User: The target is a bacterial ABM domain-containing protein, or possibly one domain of it.

Target sequence: MILVTGSAIARQDSIDEVRRLSLEHVQRSRAEPGCISHAVHVDCENPLKFVFIEQWADRAALLAHFAVPASRGFARALQALVSEPTTLEVYDAARMTGL

Starting minibinder: SGEDQAEENYENLLVKQMRLMIEELAENESKEDVEEMREAVKKLKERAEEAGLEEQVEAESKLEKIFDIIIEELETGDSSGFMEKIMEIMEQ

Here is the predicted structure of the unmutated complex.
């Protein structure tokens, strides 16, 4: 299972557009084969910070997601709307049993 | 595109991550394990076709080509132009 975390810090004048694009992106991503989950959150301590948390079945599913034109289009559109460089981290992860 | 590469951006992070994952596969996985992943891509593509997800099918078709290139490199040991071929497919 692949865990992905990402963040985007919207400019104050871009909050609504970042929210809209982010929701469209995560909702579309959930229909992709091998997507376990894809969600976006706002940081309680920074209302401009959008945090993405994703789970993918395997590396093949994640690579396919990165290659989808709409996914790359979302990443391009986001660049014009943020005040700081976005982040993306990928982990090979396993759910612990008994939690 | 070269016009958007003067600054670090999110699309460049996605492409960089894809490149790193592909390099790891070619360096650290057996041919048999990469063949298994190639079959997983085929199954993902079949599911995407059944769901009518045209862009997903296009993405998975590109991955099929990429995995075939990785398998050939593992069979022959010839890595000349290997990553250039893969990145060219990703830009189509």
């Amino acid at each position: 299972m692949i865990l992905v975390t990402g963040s985007a810090i919207a400019r104050q004048d871009s909050i609504d557009e970042v929210r809209r694009l982010s929701l469209e992106h995560v909702q579309r991503s959930r229909a992709e084969p091998g997507c376990i989950s894809h969600a976006v959150h706002v940081d309680c301590e920074n209302p401009l910070k959008f945090v993405f948390i994703e789970q993918w079945a395997d590396r093949a599913a994640l690579l396919a997601h990165f290659a989808v034109p709409a996914s790359r289009g979302f990443a391009r559109a986001l660049q014009a709307l943020v005040s700081e460089p976005t982040t993306l981290e990928v982990y090979d992860a396993a759910r612990m049993t008994g939690l | 595109s070269g016009e958007d590469q003067a600054e670090e951006n999110y699309e460049n992070l996605l492409v960089k991550q894809m490149r790193l994952m592909i390099e790891e596969l070619a360096e650290n996985e057996s041919k048999e394990d990469v063949e298994e992943m190639r079959e997983a891509v085929k199954k993902l593509k079949e599911r995407a076709e059944e769901a009518g997800l045209e862009e997903q099918v296009e993405a998975e078709s590109k991955l099929e080509k990429i995995f075939d290139i990785i398998i050939e490199e593992l069979e022959t040991g010839d890595s000349s132009g290997f990553m250039e071929k893969i990145m060219e497919i990703m830009e189509q």

Where is the site?

Advisor: It covers the target's mostly helical stretch from R59 to Q79, a strand around L88 and a loop at P33. Binder helices 1 and 3 make most of the contacts. All structures and outcomes here are computed predictions, judged at the interface, rather than measurements.

User: Which direction does binding move with N9→L + L13→F + L25→S + A40→L in the binder?

Advisor: Downward, in the prediction. The binder docks differently, and positions 9, 13 and 40 lose their light contacts. S25 grazes target R76, whereas leucine lay near R59 and L63. No single mutation can be blamed, and the starting design remains the current lead.

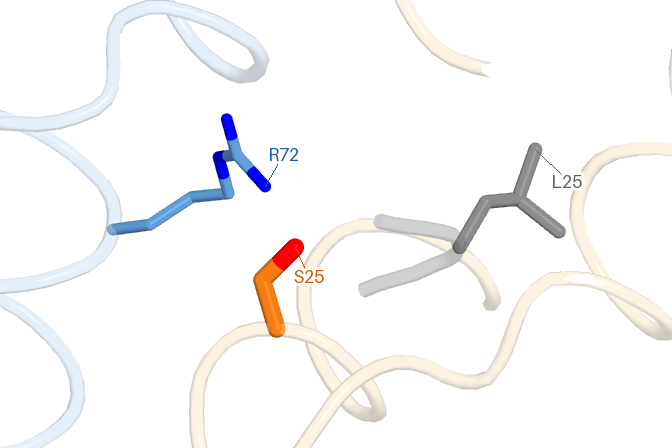
L25→S near target R72, with the old binder laid onto the new pose; old side chains are gray, new ones orange and target residues blue. The close-ups each come from a single predicted structure, whose polar contacts are dashed; the discussion ignores those that don't recur across predictions.

User: Does E29→M + V41→A + A48→M cost us anything?

Advisor: No, predicted binding holds about level. Methionine at 29 gives up the salt bridge to target R59, while M48 rests on target P33 as alanine did. A new hydrogen bond from binder N9 to target Q79 may help compensate. The variant is not kept.

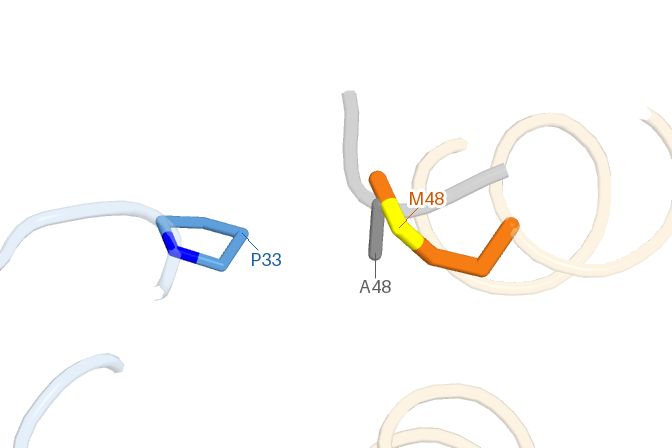
A48→M beside target P33.

User: Quick question: does L44→I + K62→F make it bind better?

Advisor: Yes, predicted binding goes up, making this the current lead. Binder K62 had no stable contact, but phenylalanine lies against target A67, plausibly burying nonpolar surface. I44 keeps target P33 and releases A60 and A61. The two mutations' contributions cannot be separated.

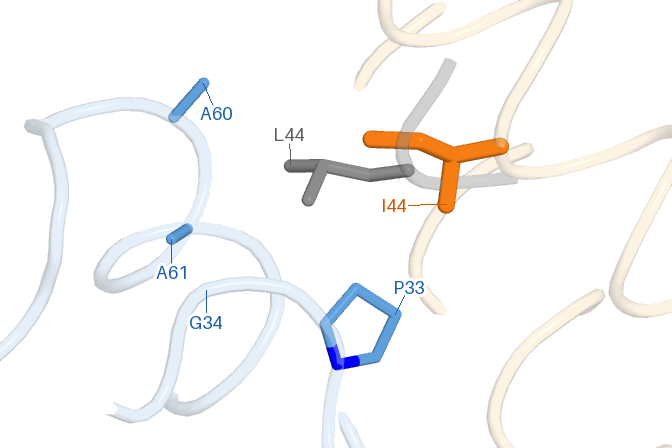
L44→I with target P33, G34, A60 and A61.

User: For my report, what is the expected effect of Y10→F + I22→T + L25→Q + E55→R?

Advisor: It is expected to diminish binding sharply. No reliable pose emerges, so any explanation is tentative. In the current lead, Y10 nestles among target F74, A75, L78, T86 and L88, L25 leans on R59, and E55 hydrogen-bonds to the backbone of A70. The variant alters all these positions at once.

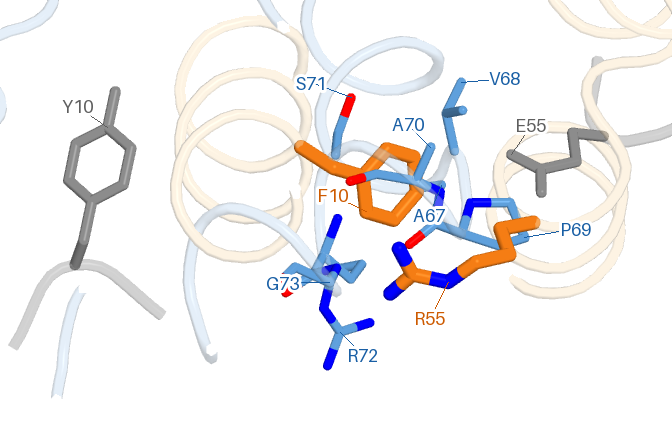
Y10→F + E55→R laid onto the earlier pose, with target A67 through G73.

User: What happens when the binder carries L25→I + L53→K + M90→L?

Advisor: Binding probably improves, and this becomes the current lead. I25 still leans on target R59, whose long side chain offers some nonpolar surface. K53 just reaches target A31, and position 90 goes from a backbone hydrogen bond with target R72 to a light touch. These contacts do not explain the gain.

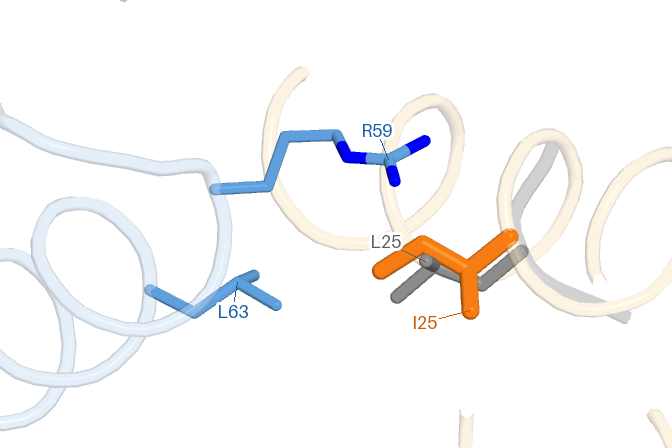
L25→I with target R59 and L63.

User: Which way does binding move with E11→D + V41→A + E55→Q + A59→G?

Advisor: Upward, by prediction, so all four mutations carry forward. The shorter D11 keeps its salt bridges to target R72 and R76 and adds contact with A75. Q55 retains the hydrogen bond to target A70 and fits against V68 and A70 as well as P69. A41 stays clear of the target, and G59 makes less contact than alanine, perhaps letting helix 3 settle closer. Binder Q56 gains a hydrogen bond to target A31's backbone, while binder E29 loses its salt bridge.

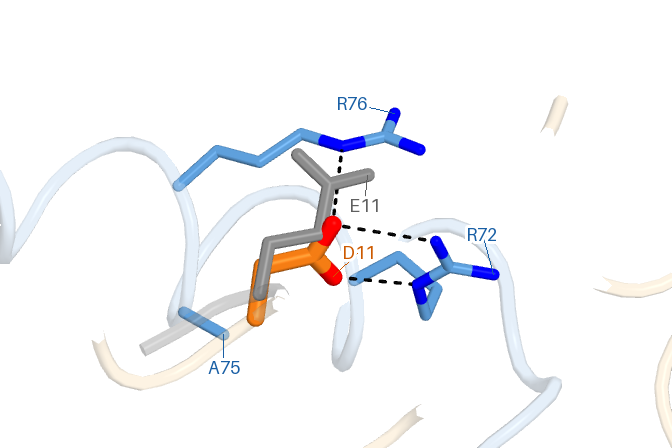
E11→D with target R72, A75 and R76.

User: Is there a cost to E8→Y + L13→Y + Q56→L + F62→K?

Advisor: Yes, a large predicted loss. Leucine at 56 cannot make glutamine's hydrogen bond to target A31, and K62 brings positive charge near target R72. Y8 has no lasting contact, Y13 trades target T87 for A75, and binder Y10 loses its hold on target L88. Several causes may add up.

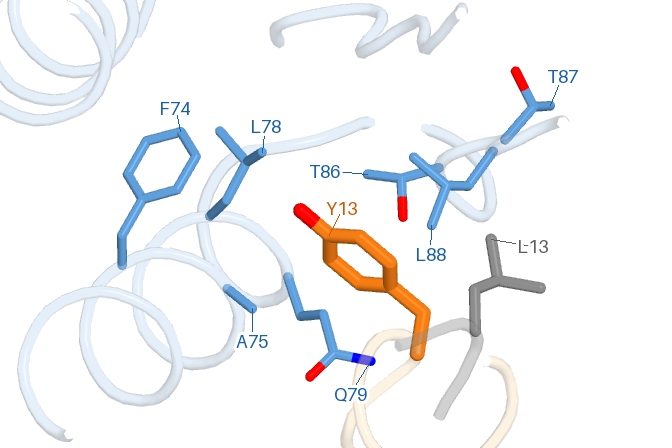
L13→Y with target A75, T86, L88 and neighbors.

User: Does A6→Y + Q55→R bind better?

Advisor: No, it is predicted to bind far worse. Position 6 has no stable contact either way, which points toward 55. Arginine there loses the hydrogen bond to target A70 and approaches target R28, where like charges probably repel.

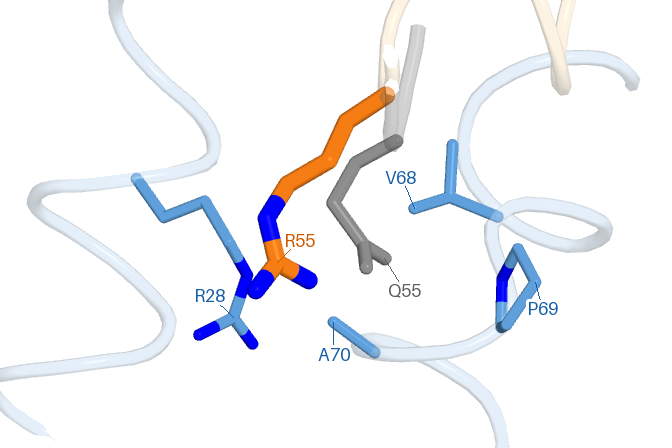
Q55→R with target R28, V68, P69 and A70.

User: What should I expect from L14→P + E29→A + L63→I?

Advisor: Expect much weaker binding. Binder L14 sat against target F66 and A75, which proline only grazes. Proline also lacks the backbone NH a helix needs, and distortion could explain why binder Y10 loses its hydrogen bond to target T86. Binder I63 keeps leucine's partners, and position 29 makes no contact.

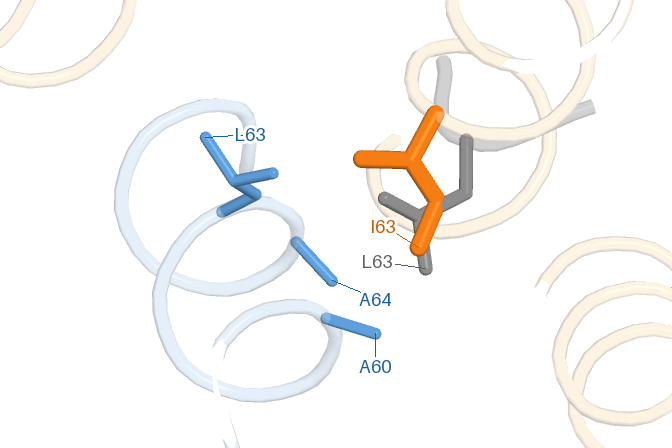
Binder L63→I with target A60, L63 and A64.

User: What happens with M18→L + R47→K?

Advisor: Binding probably deteriorates greatly. Binder L18 still meets target L63 and F66 but no longer R72, and binder Y10 slips from target L88. Position 47 is off the interface, so the likelier cause is losing methionine's reach and flexibility.

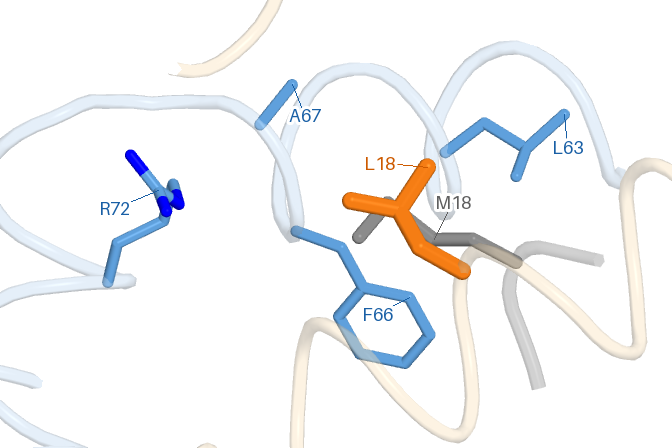
M18→L with target L63, F66, A67 and R72.

User: Where does Y10→K + V15→Q + I22→L + E60→Y take binding?

Advisor: Far downward, in the model. Lysine keeps none of binder Y10's contacts with target A75, L78, T86 and L88, a mostly nonpolar patch that seems ill suited to a charge. Binder D11 also loses its salt bridge to target R72. Positions 15 and 22 keep their partners, and Y60 settles on target P33 and A64 without rescuing the variant.

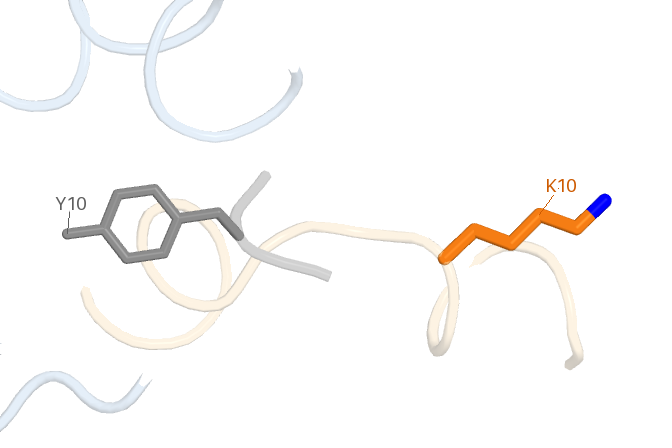
Y10→K, with the old binder laid onto the new pose and no target residue close enough to draw.

User: Do we lose anything with R38→K + F62→K + L63→I?

Advisor: Yes, much of the predicted binding, and the pose moves. Binder K62 gives up the ring's contacts with target L63 and A67 and again sits near target R72, suggesting repulsion. Binder I63 shifts toward target A67, while position 38 stays out of contact.

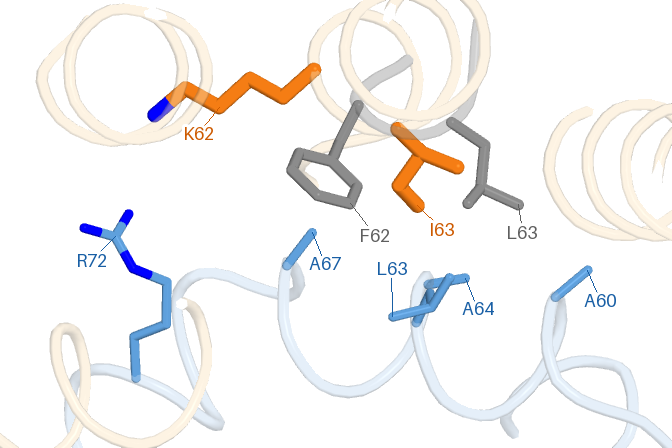
Binder L63→I + F62→K with target A60, L63, A64, A67 and R72.

User: Does L63→I + E91→N improve binding?

Advisor: No, predicted binding is worse. Binder I63 loses target A60, and its neighbor F62 loses target L63. Since position 91 makes no stable contact, isoleucine is the likelier cause, perhaps because branching near the backbone suits this helix less well.

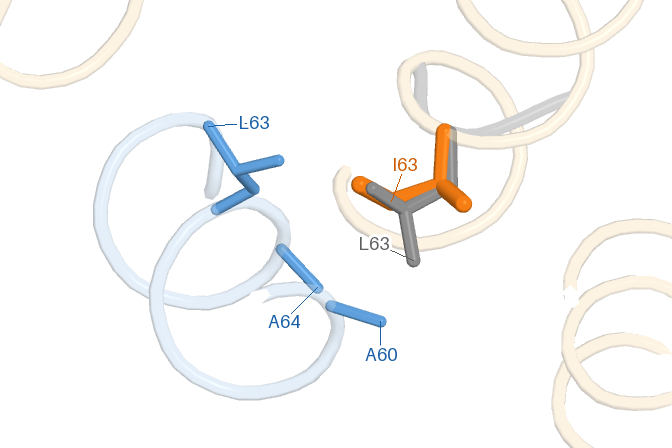
Binder L63→I beside target A60, L63 and A64.

User: What is the expected effect of D4→T + A6→V + E58→D + F62→H?

Advisor: A steep drop, with a displaced pose. The shorter D58 no longer reaches target P69, and the more polar H62 leaves target L63 and A67. Positions 4 and 6 make no stable contact, so the helix 3 mutations are the main suspects.

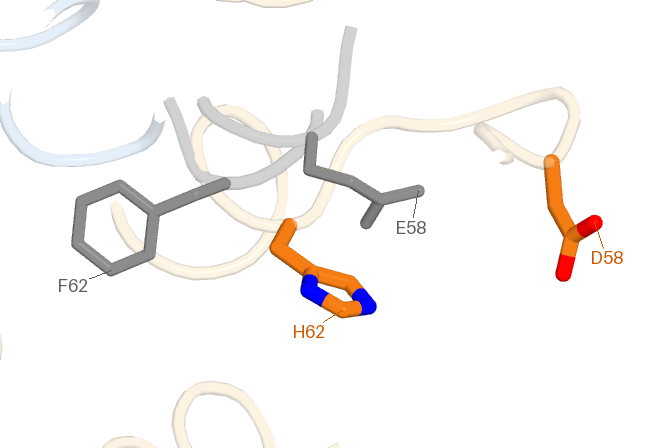
F62→H + E58→D, with the old binder laid onto the new pose and no target residue close enough to draw.

User: What happens with L14→P + M18→L?

Advisor: Binding probably falls a long way. Binder P14 loses target F66, L18 loses target R72, and Y10 loses its hydrogen bond to target T86. Helix 1 appears less well seated.

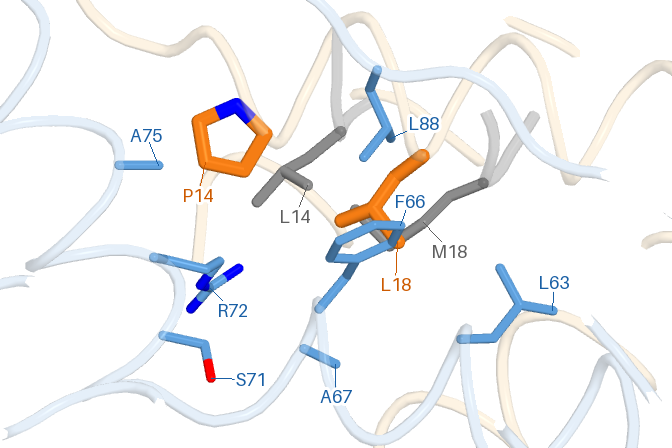
M18→L + L14→P with target L63, F66, R72, A75 and neighbors.

User: Which direction for L14→P + L63→I?

Advisor: Sharply downward, as predicted. Both positions keep their partners, yet binder N9 loses target Q79, and binder Y10 loses target A75 and its hydrogen bond to T86. That suggests proline disturbs the helix even when its own contacts survive.

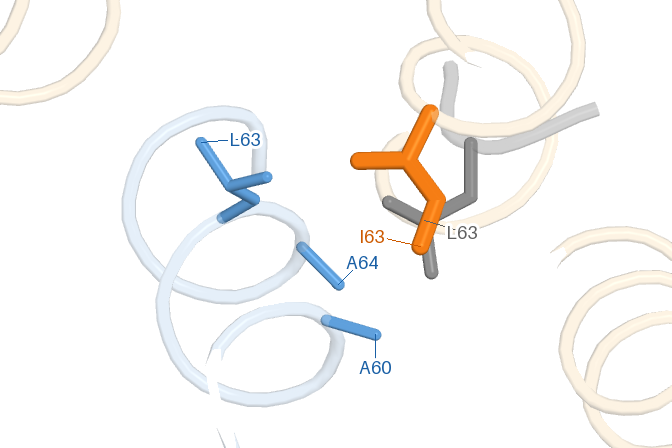
Binder L63→I with target A60, L63 and A64.

User: Does D4→E + I25→K + M37→F + E58→D cost anything?

Advisor: Yes, the predicted loss is large, though without a trustworthy pose the cause is uncertain. Lysine replaces an isoleucine that lay against target R59 and could repel it. Shortening E58 may also forfeit target P69. Binder positions 4 and 37 had little or no contact.

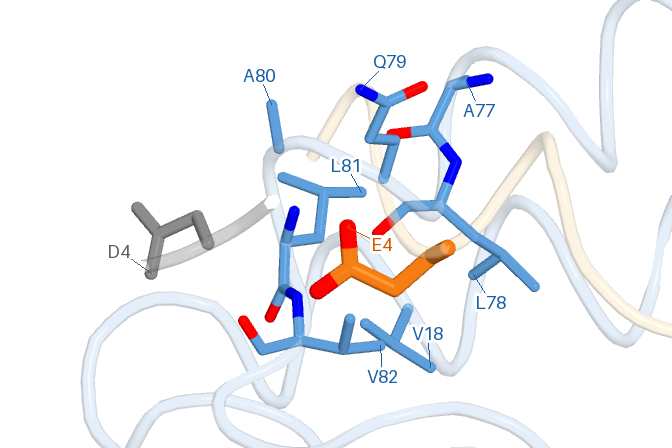
D4→E laid onto the earlier pose, with target V18 and A77 through V82.

User: Does L14→P + R47→K + D78→S bind better?

Advisor: No, it is modelled to bind worse, and the pose shifts. Binder P14 keeps target F66 but loses A75, and binder Y10 again loses its hydrogen bond to target T86. Positions 47 and 78 lie off the interface, leaving proline the probable cause.

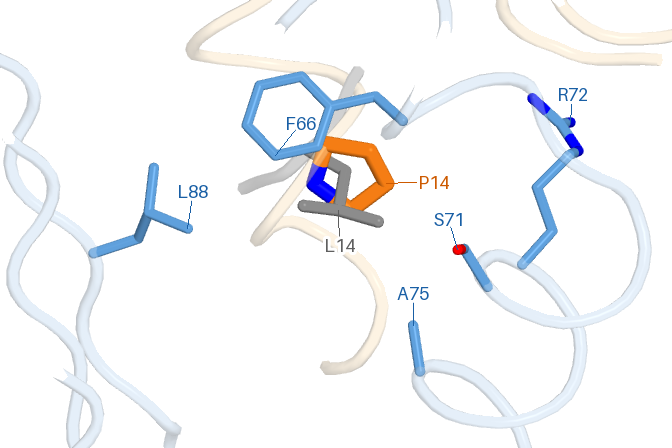
L14→P with target F66, S71, R72, A75 and L88.

User: Which design is best overall?

Advisor: The current lead, which combines E11→D + L25→I + V41→A + L44→I + L53→K + E55→Q + A59→G + K62→F + M90→L. It is predicted to bind far better than the start, with a confidently modelled interface.

Final sequence: SGEDQAEENYDNLLVKQMRLMIEEIAENESKEDVEEMREAAKKIKERAEEAGKEQQVEGESFLEKIFDIIIEELETGDSSGFMEKIMEILEQ

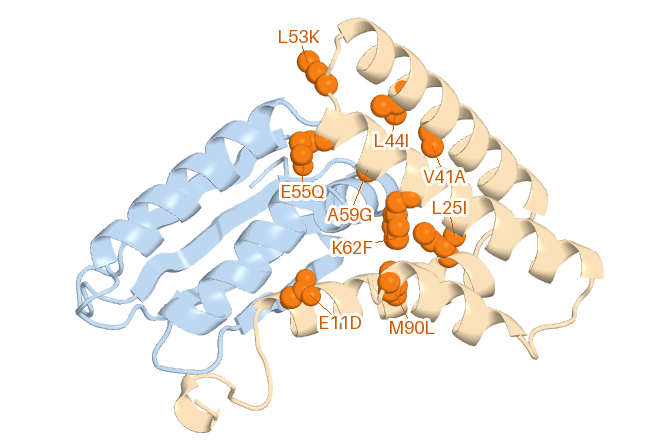
The final complex, with the target pale blue, the binder pale orange and side chains that differ from the start as orange spheres.

User: What does this target want from a binder?

Advisor: The predictions favor an unbroken helix 1 with a nonpolar face: binder Y10 against target A75, L78 and L88, L14 and a flexible M18 against target F66, and M21 and I25 toward target R59. An acid at binder 11 pairs with target R72 and R76. The lead's E24 pairs with target R59, while a salt bridge from binder E29 appears dispensable.

On helix 3, they favor binder F62 and L63 over the nonpolar patch around target L63, A64 and A67. Glutamines at binder 55 and 56 hydrogen-bond to the target backbone at A70 and A31, and binder E58 reaches P69.

They disfavor proline at binder 14, positive charge at 10, 55 or 62, polar residues at 25, and even the conservative M18→L and L63→I. Because these mutations always come in groups, each individual preference remains an inference.